Side-chain preferences of a nanobody modelled against a Pseudoalteromonas STAS domain

The target, a STAS domain-containing protein from Pseudoalteromonas, has the sequence: MIGHGKISCTWQSNILHLNVFGPFNVIGVKSAFEELKKQATICSQDTWYRIDVIDEQTLGCPEVMKIIGQTYVWSLENNCQMIAIVCANRVQLSLLNAFIEKSGLNIRAFTNQEEAIATLHNLSTQRG

The starting binder, a nanobody of 126 residues, has the sequence: EVQLQASGGGLVQAGGSLRLSCAASGRTGSIIASAWFRQAPGKEREFVTAIHFAVGYRSYTDSVKGRFTISRDNAKNTVYLEMNSLKPEDTAVYYCATVVRSRGNRLRYEEVYNYWGQGTQVTVSS

Co-folded model of the target and the binder:
Amino acid sequence: MIGHGKISCTWQSNILHLNVFGPFNVIGVKSAFEELKKQATICSQDTWYRIDVIDEQTLGCPEVMKIIGQTYVWSLENNCQMIAIVCANRVQLSLLNAFIEKSGLNIRAFTNQEEAIATLHNLSTQRG
Amino acid sequence: EVQLQASGGGLVQAGGSLRLSCAASGRTGSIIASAWFRQAPGKEREFVTAIHFAVGYRSYTDSVKGRFTISRDNAKNTVYLEMNSLKPEDTAVYYCATVVRSRGNRLRYEEVYNYWGQGTQVTVSS
Repeated sequence: MIGHGKISCTWQSNILHLNVFGPFNVIGVKSAFEELKKQATICSQDTWYRIDVIDEQTLGCPEVMKIIGQTYVWSLENNCQMIAIVCANRVQLSLLNAFIEKSGLNIRAFTNQEEAIATLHNLSTQRG
Repeated sequence: EVQLQASGGGLVQAGGSLRLSCAASGRTGSIIASAWFRQAPGKEREFVTAIHFAVGYRSYTDSVKGRFTISRDNAKNTVYLEMNSLKPEDTAVYYCATVVRSRGNRLRYEEVYNYWGQGTQVTVSS
């Protein structure tokens, strides 16, 4: 069985930047989840932030979406303070906003990457 | 308003199994996650396991990984704890708890949970 979908991870300070390339199947999203865990563990800081820039094909079937959601919960349970998701279109924004409201997770969806980055950067520098 | 009733405890020999139930009633549609905590005599109450309903994410304290499984029956508004390979160290009152509104994702911490059951005793003899 061949996994589909990939992520590319880059740290910028304590913000983990994920570029997400769909479409995913279950094998592919599980593999991406393991890569996320590996990258998050490399960070030496106690707290971190996550930004996902997703492409138009990232959001898929219910089983893939469930696992994507599990990556959010895992991150937040493992010292991630907030997740920003940069959507490729307004359909994705609407779907993610509905998920965010139902799940109660500390996630915010955007359609503008620069706005998402600025939001997380402001939070990370306001440790107070 | 949510009410929780924990049940299924009892006396079992080491190596045995039990299944605990946590039945929810009231405004159950607003529950985001459920957990089990336990308190042994003379000890502080400690986290055992939790499940996040929207995505089915499960977490376990290290001492029960591979032996305990949390699950949910959505139709019955009931969360279960399957306990296998029980040890005398598992002896405790087990409490179920739910969170209705999240303030972030800190499911292992007691202060997150809005509603608590009365507890059910599990005793594991050697």

The site on the target comprises the helical residues Lys66, Gly69, Gln70, Val73, Trp74, Leu76, Glu77, Phe99, Lys102 and Ser103, and the loop residues Asn78, Cys80, Gln81, Gly104, Leu105 and Asn106. Numbering runs sequentially along each chain and follows no antibody scheme. All structures and binding changes described here are computational predictions, not experimental observations.

In the starting complex, the binder's CDR2 lies against the target's helices. His52 touches target Val73 and Ser103, Ala54 touches Ser103, Val55 rests on Gly69, Gln70 and Phe99, and Tyr57 covers Gln70, Val73 and Trp74. In CDR3, Asn105, Arg106 and Leu107 hydrogen bond to target Glu77. Each step mutates the best design so far, called the parent, and is compared with it.

The first step puts aspartate in place of Gly56 in CDR2, and predicted affinity rises. The glycine only grazes target Lys66 and Gln70, whereas the aspartate forms a hydrogen bond to Gln70 through its backbone. Since the new bond does not use the carboxylate, the side chain may help by restraining a flexible turn. This design becomes the parent.

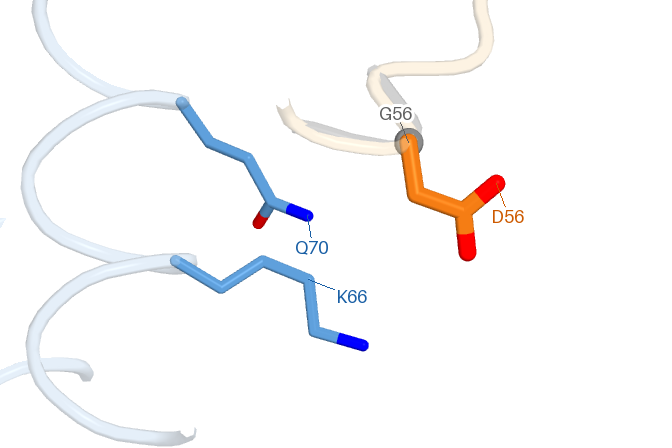
Aspartate in place of Gly56 beside target Lys66 and Gln70, with the old side chain gray, the new one orange and target residues blue. In every panel, a dashed line is a polar contact in that particular model; the discussion ignores those that don't recur across predictions.

Glycine in place of Ala54 in CDR2, together with isoleucine in place of Leu107 in CDR3, is predicted to weaken binding greatly. Position 54 loses its contact with target Ser103, while the isoleucine keeps the leucine's packing and backbone hydrogen bond at Glu77. New contacts from binder Asp56 to target Lys66 and from binder Arg108 to Glu77 do not compensate. The missing methyl group is the likelier cause, although neither mutation is isolated. Both are discarded.

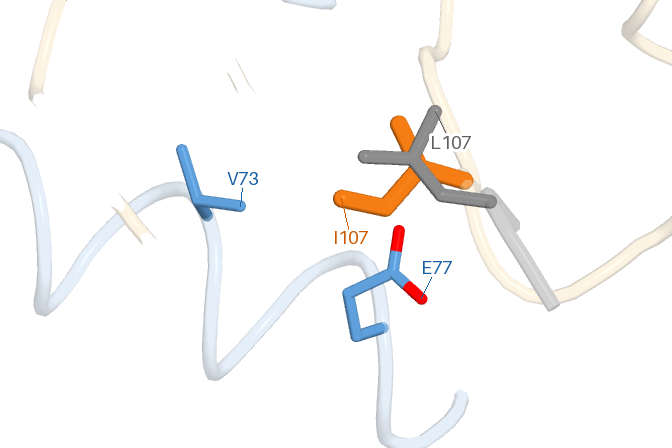
Isoleucine in place of Leu107, with target Val73 and Glu77.

Within CDR3, isoleucine in place of Ser102 and serine in place of Asn105 are together predicted to be tolerated. Position 102 remains at the fringe, near target Gly104, and the shorter serine gives up the asparagine's contact with target Leu76. That contact seems to be worth little. With no gain, the parent stands.

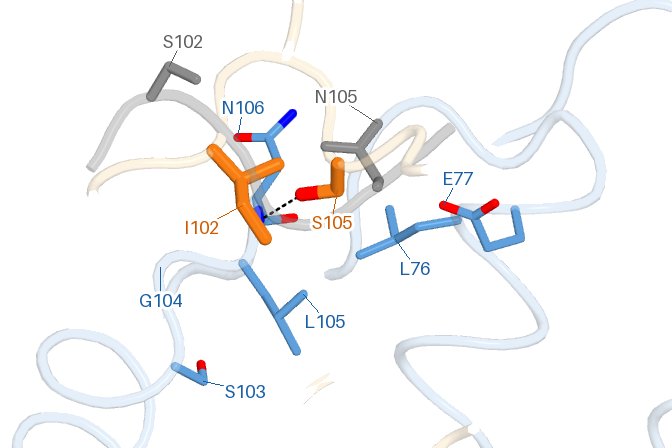
Serine in place of Asn105 and isoleucine in place of Ser102, with target Leu76, Glu77 and Ser103 to Asn106.

With tyrosine in place of Ile32 in CDR1, the modelled interface deteriorates. The isoleucine scarcely reaches target Ser103 and Gly104, and the ring now lies against both. The added contact does not explain the loss, though a bulky ring here might disturb the neighbouring binder loops. Ile32 is retained.

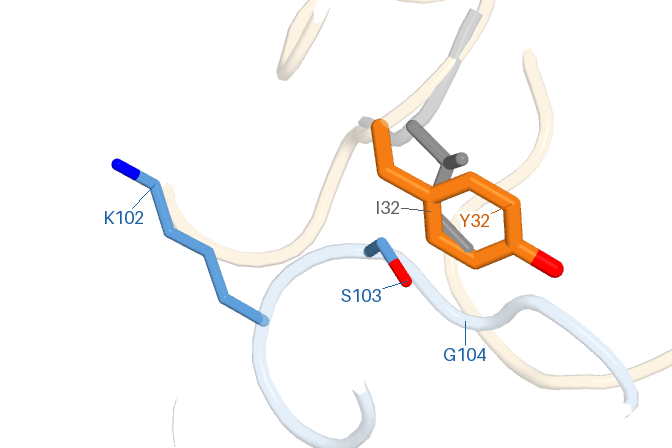
Tyrosine in place of Ile32, with target Lys102, Ser103 and Gly104.

Leucine in place of Ala54 in CDR2 and tyrosine in place of Gly104 in CDR3 are jointly predicted to strengthen binding. Where alanine meets only target Ser103, leucine also reaches Phe99 and Lys102, whose ring and long aliphatic stem suit a nonpolar partner. The binder's glycine is only loosely near target Glu77, but the tyrosine lies on target Gly104 and Leu105 and hydrogen bonds to the backbone of Ser103 and Gly104. Binder Ile32 also settles against Ser103, while His52 loses a contact with target Leu105. Either mutation could account for the gain, and both pass into the new parent.

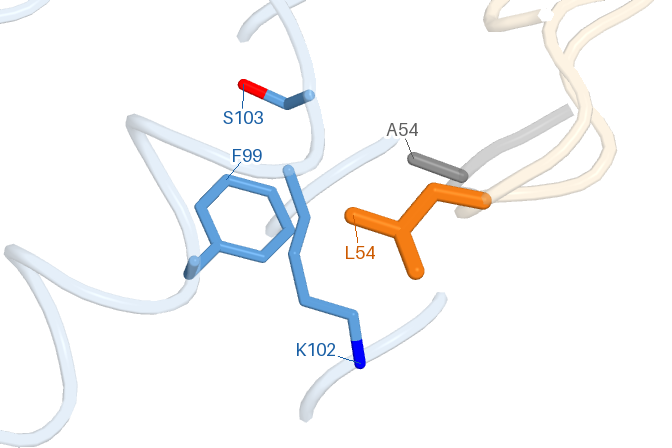
Leucine in place of Ala54, with target Phe99, Lys102 and Ser103.

The next step puts glycine in place of His52 in CDR2, and predicted affinity falls steeply. The histidine rests on target Val73 and Ser103 and hydrogen bonds to the Ser103 backbone, all of which glycine forfeits. Binder Ile32 also leaves Ser103, and a new contact between binder Tyr57 and target Glu77 is no substitute. This single mutation suggests that the site needs a side chain here to fill space and satisfy the target backbone. The parent is kept.

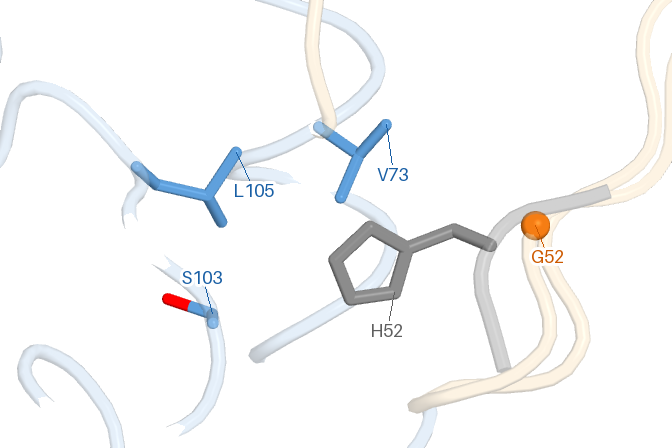
Glycine in place of His52, with target Val73, Ser103 and Leu105.

Combining leucine in place of Ile32, leucine in place of Val55 and aspartate in place of Tyr104 changes all three CDRs and is predicted to be severely damaging. Leu32 slips away from target Ser103. Leu55 keeps its backbone bond to Gln70 but no longer packs against that residue, and Asp104 holds none of the tyrosine's contacts, as might be expected of a short, charged group replacing a ring beside target Leu105. Binder His52, Leu54 and Leu107 also lose interactions, although Tyr57 and Ser59 gain hydrogen bonds to target Glu77. The blame cannot be apportioned, and none of the mutations is kept.

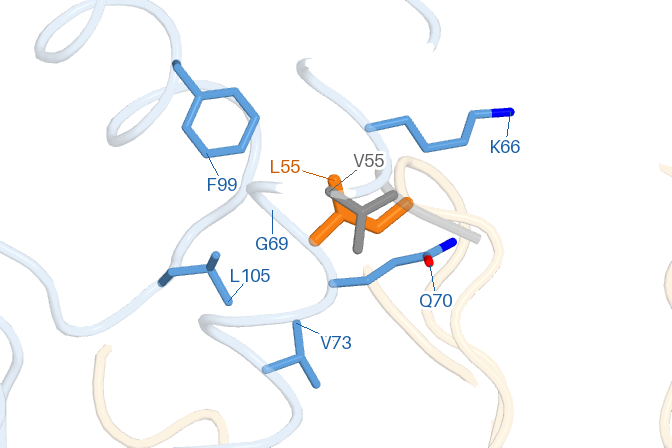
Leucine in place of Val55, with target Lys66, Gly69, Gln70, Val73, Phe99 and Leu105.

With tyrosine in place of His52 in CDR2, plus isoleucine in place of Asn105 and arginine in place of Tyr109 in CDR3, the modelled interaction gets stronger. Tyr52 preserves the contact with target Val73 and the hydrogen bond to the Ser103 backbone, and its larger ring lies on target Leu105 instead of Ser103. Ile105 exchanges the parent's hydrogen bond to target Asn106 for packing on that same leucine and a main-chain bond with target Gly104. Position 109 stays clear of the target. Elsewhere, binder Asp56 recovers its backbone bond to Gln70, Tyr104 reaches Asn106, and Ile32 leaves Ser103. Better nonpolar coverage of target Leu105 is a plausible explanation, though no single mutation can be credited. All three enter the parent.

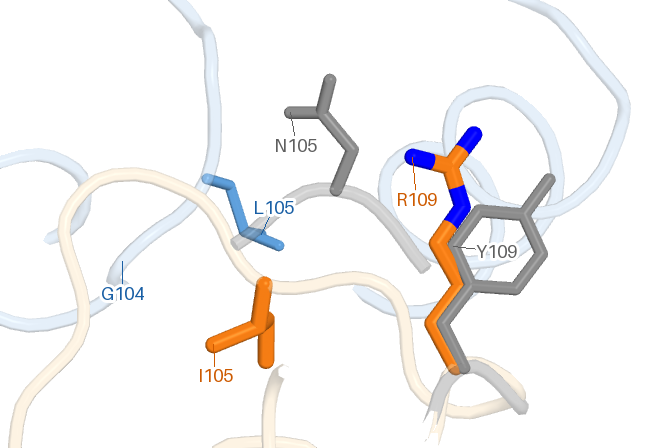
Isoleucine in place of Asn105 and arginine in place of Tyr109, with target Gly104 and Leu105 and the old binder superimposed on the new pose.

In this new parent, tyrosine in place of Ile32 is predicted to weaken binding. The isoleucine has no lasting contact and the ring gains target Ser103 and Gly104, but binder Ile105 loses its main-chain bond with Gly104. As before, the ring may be gaining its place at the expense of neighbouring loops. It is not adopted.

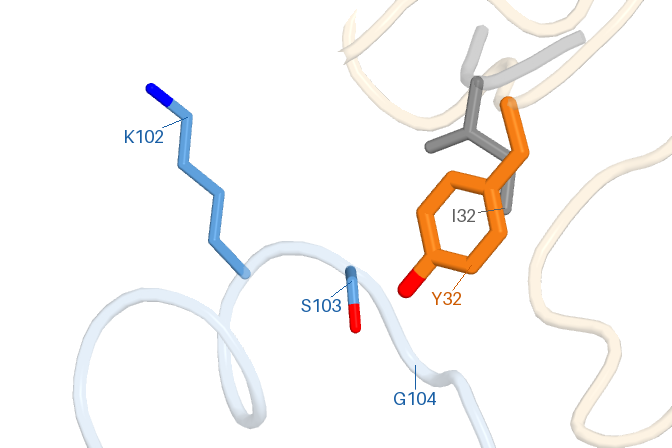
Tyrosine in place of Ile32, next to target Lys102, Ser103 and Gly104.

Tyrosine in place of Val55 in CDR2 makes the modelled interaction much weaker. The ring keeps the valine's contacts with target Gly69, Gln70 and Phe99, adds Val73 and Ser103, and hydrogen bonds to the Phe99 backbone. However, binder Leu54 comes off Phe99, and Ile105 loses its bond with target Gly104. The space over Gly69 appears to fit a compact residue, with larger ones displacing their neighbours, which would also agree with the earlier leucine variant. Val55 stays.

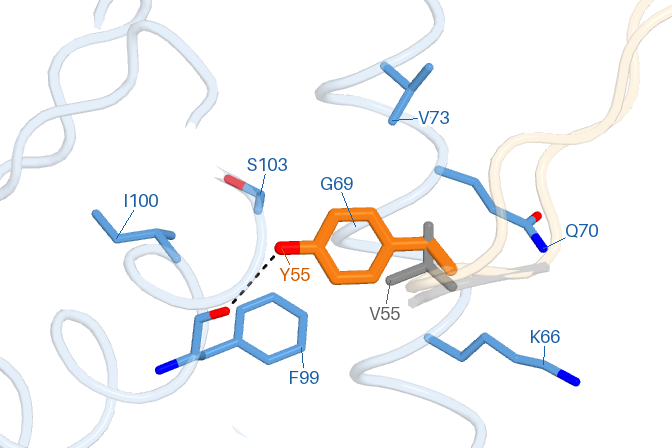
Tyrosine in place of Val55, with target Lys66, Gly69, Gln70, Val73, Phe99, Ile100 and Ser103.

Serine in place of Glu111 in CDR3 leaves predicted affinity essentially unchanged. Neither residue engages the target, so the negative charge seems unimportant here. The parent carries on unaltered.

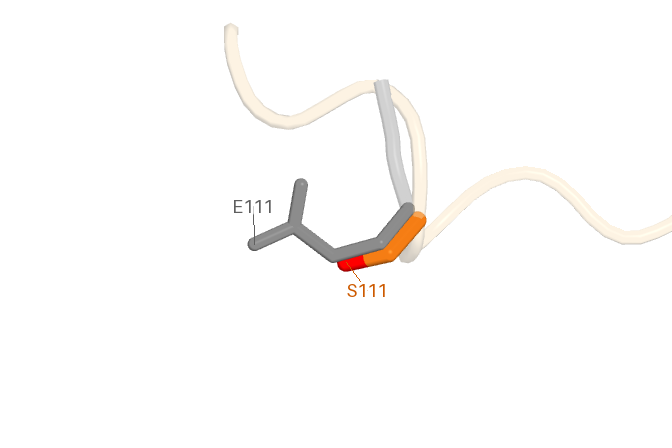
Serine in place of Glu111, with no target residue near enough to be drawn.

When tyrosine in place of Ile32 accompanies two CDR3 mutations, serine in place of Arg101 and glycine in place of Arg103, predicted affinity falls. Tyr32 again meets target Ser103 and Gly104, and position 101 remains out of contact. Gly103 forms a main-chain bond with target Gly104, which the arginine only brushes, but binder Ile105 loses its own. Binder Tyr104 gains target Gln81 and Arg106 bonds to Asn79, without rescuing the design, which is set aside.

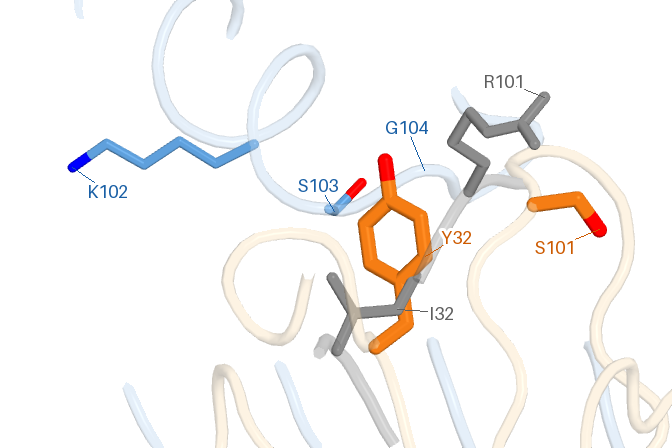
Tyrosine in place of Ile32 and serine in place of Arg101, with target Lys102, Ser103 and Gly104.

The pair of tyrosine in place of Ile32 and glycine in place of Arg103 is predicted to be damaging. The ring touches target Ser103, and the main-chain bond with target Gly104 again passes from binder Ile105 to Gly103, while Tyr104 loses target Asn106. The glycine apparently rearranges CDR3 without offsetting the cost of Tyr32, and the parent remains.

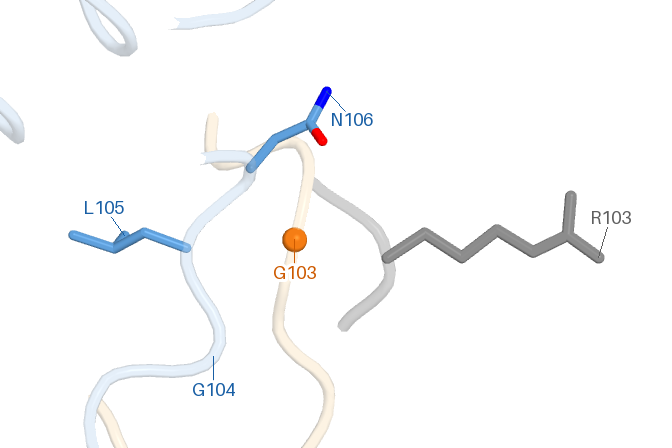
Glycine in place of Arg103, with target Gly104, Leu105 and Asn106 and the old binder superimposed on the new pose.

With glycine in place of Arg103 and glutamine in place of Glu110, both in CDR3, the modelled interface deteriorates. Position 103 only skims the target loop around Gly104 before and after, and position 110 never engages it. The contacts offer no explanation, though added flexibility or altered charge within CDR3 might. Neither mutation is carried forward.

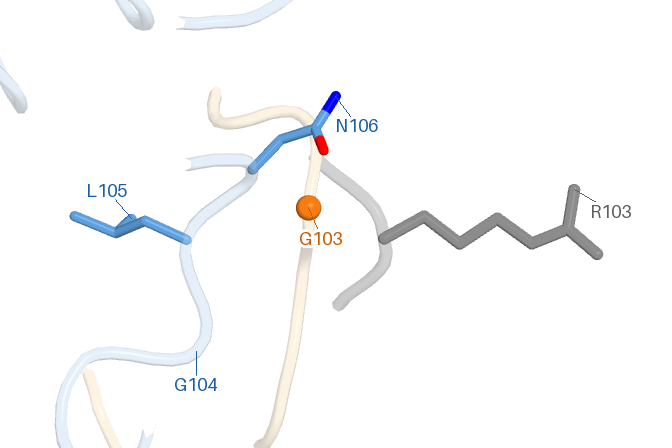
Glycine in place of Arg103, near target Gly104, Leu105 and Asn106, with the old binder overlaid on the new pose.

Tyrosine in place of Ile32, glycine in place of Arg103 and serine in place of Glu111 together lower predicted affinity. Tyr32 lies on target Ser103 and Gly104, Gly103 stays marginal, and Ser111 makes no contact. Binder Tyr57 gains target Glu77, but Tyr104 loses Asn106 and Ile105 loses its bond with Gly104. The serine, neutral alone, appears to do nothing for the other two, and the parent is kept.

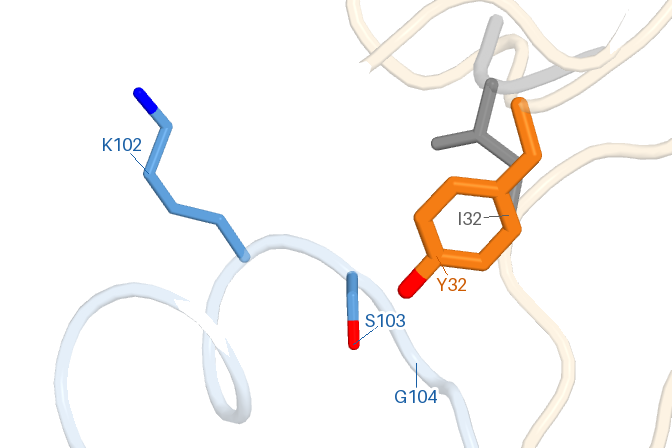
Tyrosine in place of Ile32, beside target Lys102, Ser103 and Gly104.

Isoleucine in place of Val99, at the base of CDR3, is predicted to be tolerated. Both are branched and nonpolar, and neither holds a contact with the target. The extra carbon brings no advantage, so Val99 is retained.

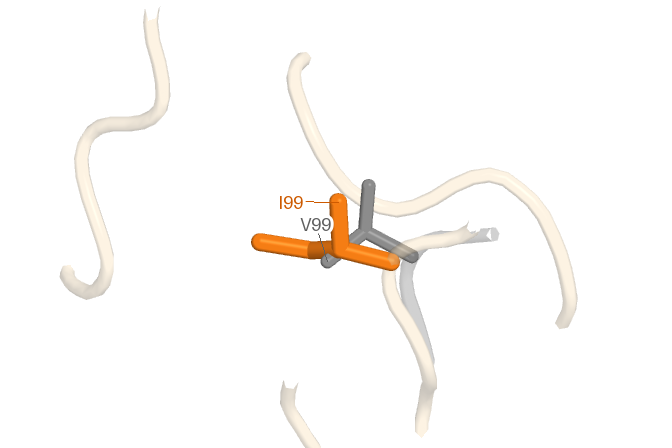
Isoleucine in place of Val99, with no target residue within drawing range.

Glycine in place of Arg108 in CDR3 is predicted to weaken binding. Both residues are only in passing contact with target Glu77, but binder Ile105 loses its bond with target Gly104, while Tyr57 moves onto Glu77. The arginine may steady the loop or offer longer-range attraction to the glutamate. It remains in the parent.

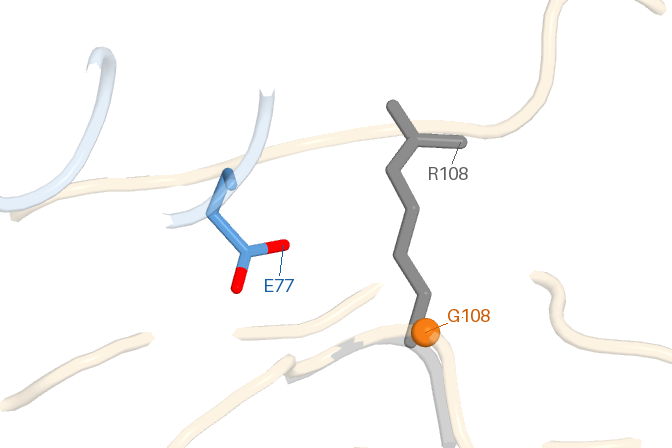
Glycine in place of Arg108, with target Glu77.

With tyrosine in place of Ile32, glycine in place of Arg103 and glutamine in place of Glu110, the modelled interaction gets weaker. Tyr32 now spans target Lys102 to Gly104 and hydrogen bonds to the Lys102 backbone. Gly103 forms main-chain bonds with target Gly104 and Asn106, and Gln110 stays out of contact. Binder Tyr57 gains target Glu77, yet Ile105 again loses its bond with Gly104. The new hydrogen bonds seem not to repay the disturbance to CDR3, and the mutations are dropped.

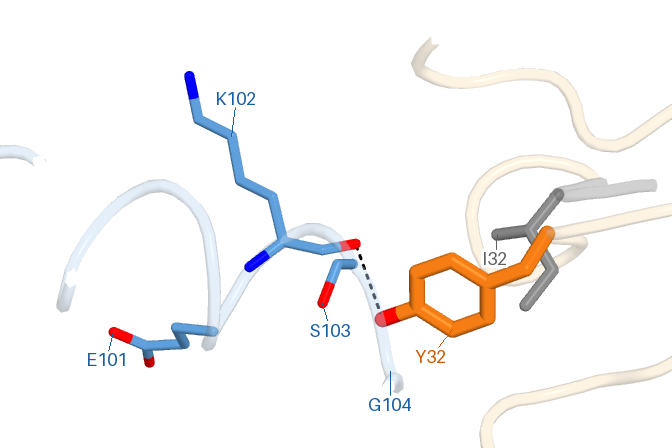
Tyrosine in place of Ile32, with target Glu101, Lys102, Ser103 and Gly104.

The best design overall therefore carries Tyr52, Leu54, Asp56, Tyr104, Ile105 and Arg109. Its interface is confidently modelled, and its predicted affinity is far above that of the starting nanobody. Its sequence is: EVQLQASGGGLVQAGGSLRLSCAASGRTGSIIASAWFRQAPGKEREFVTAIYFLVDYRSYTDSVKGRFTISRDNAKNTVYLEMNSLKPEDTAVYYCATVVRSRYIRLRREEVYNYWGQGTQVTVSS

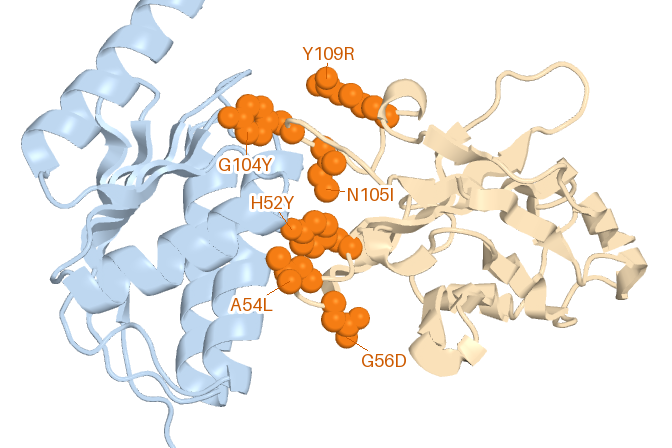
The whole final complex, with the target pale blue, the binder pale orange and side chains that differ from the start as orange spheres.

Against this target, the predictions favor an interface carried by CDR2 and the middle of CDR3. In CDR2 they favor a hydrogen-bonding ring at 52 to cover target Val73 and Leu105 and reach the Ser103 backbone, a leucine-sized nonpolar group at 54 against Phe99 and Lys102, compact valine at 55, and aspartate over glycine at 56 beside Gln70. Tyr57, never varied, covers target Gln70, Val73 and Trp74. In CDR3 they favor an aromatic residue at 104 and a nonpolar one at 105 around target Leu105, although these, like Tyr52 and Leu54, are supported only in combinations. Binder Arg106 hydrogen bonds to the backbone of target Leu76 and Cys80, and Leu107 holds Glu77, while positions 99 and 111 appear indifferent to the changes tried.

The predictions disfavor tyrosine at binder positions 32 and 55 and glycine at 52 and 108. Less certainly, they also disfavor glycine at 54 and 103 and aspartate at 104. Added contact is not enough in these models: the favored side chains cover the target's nonpolar residues while leaving the neighbouring loops and their backbone hydrogen bonds in place.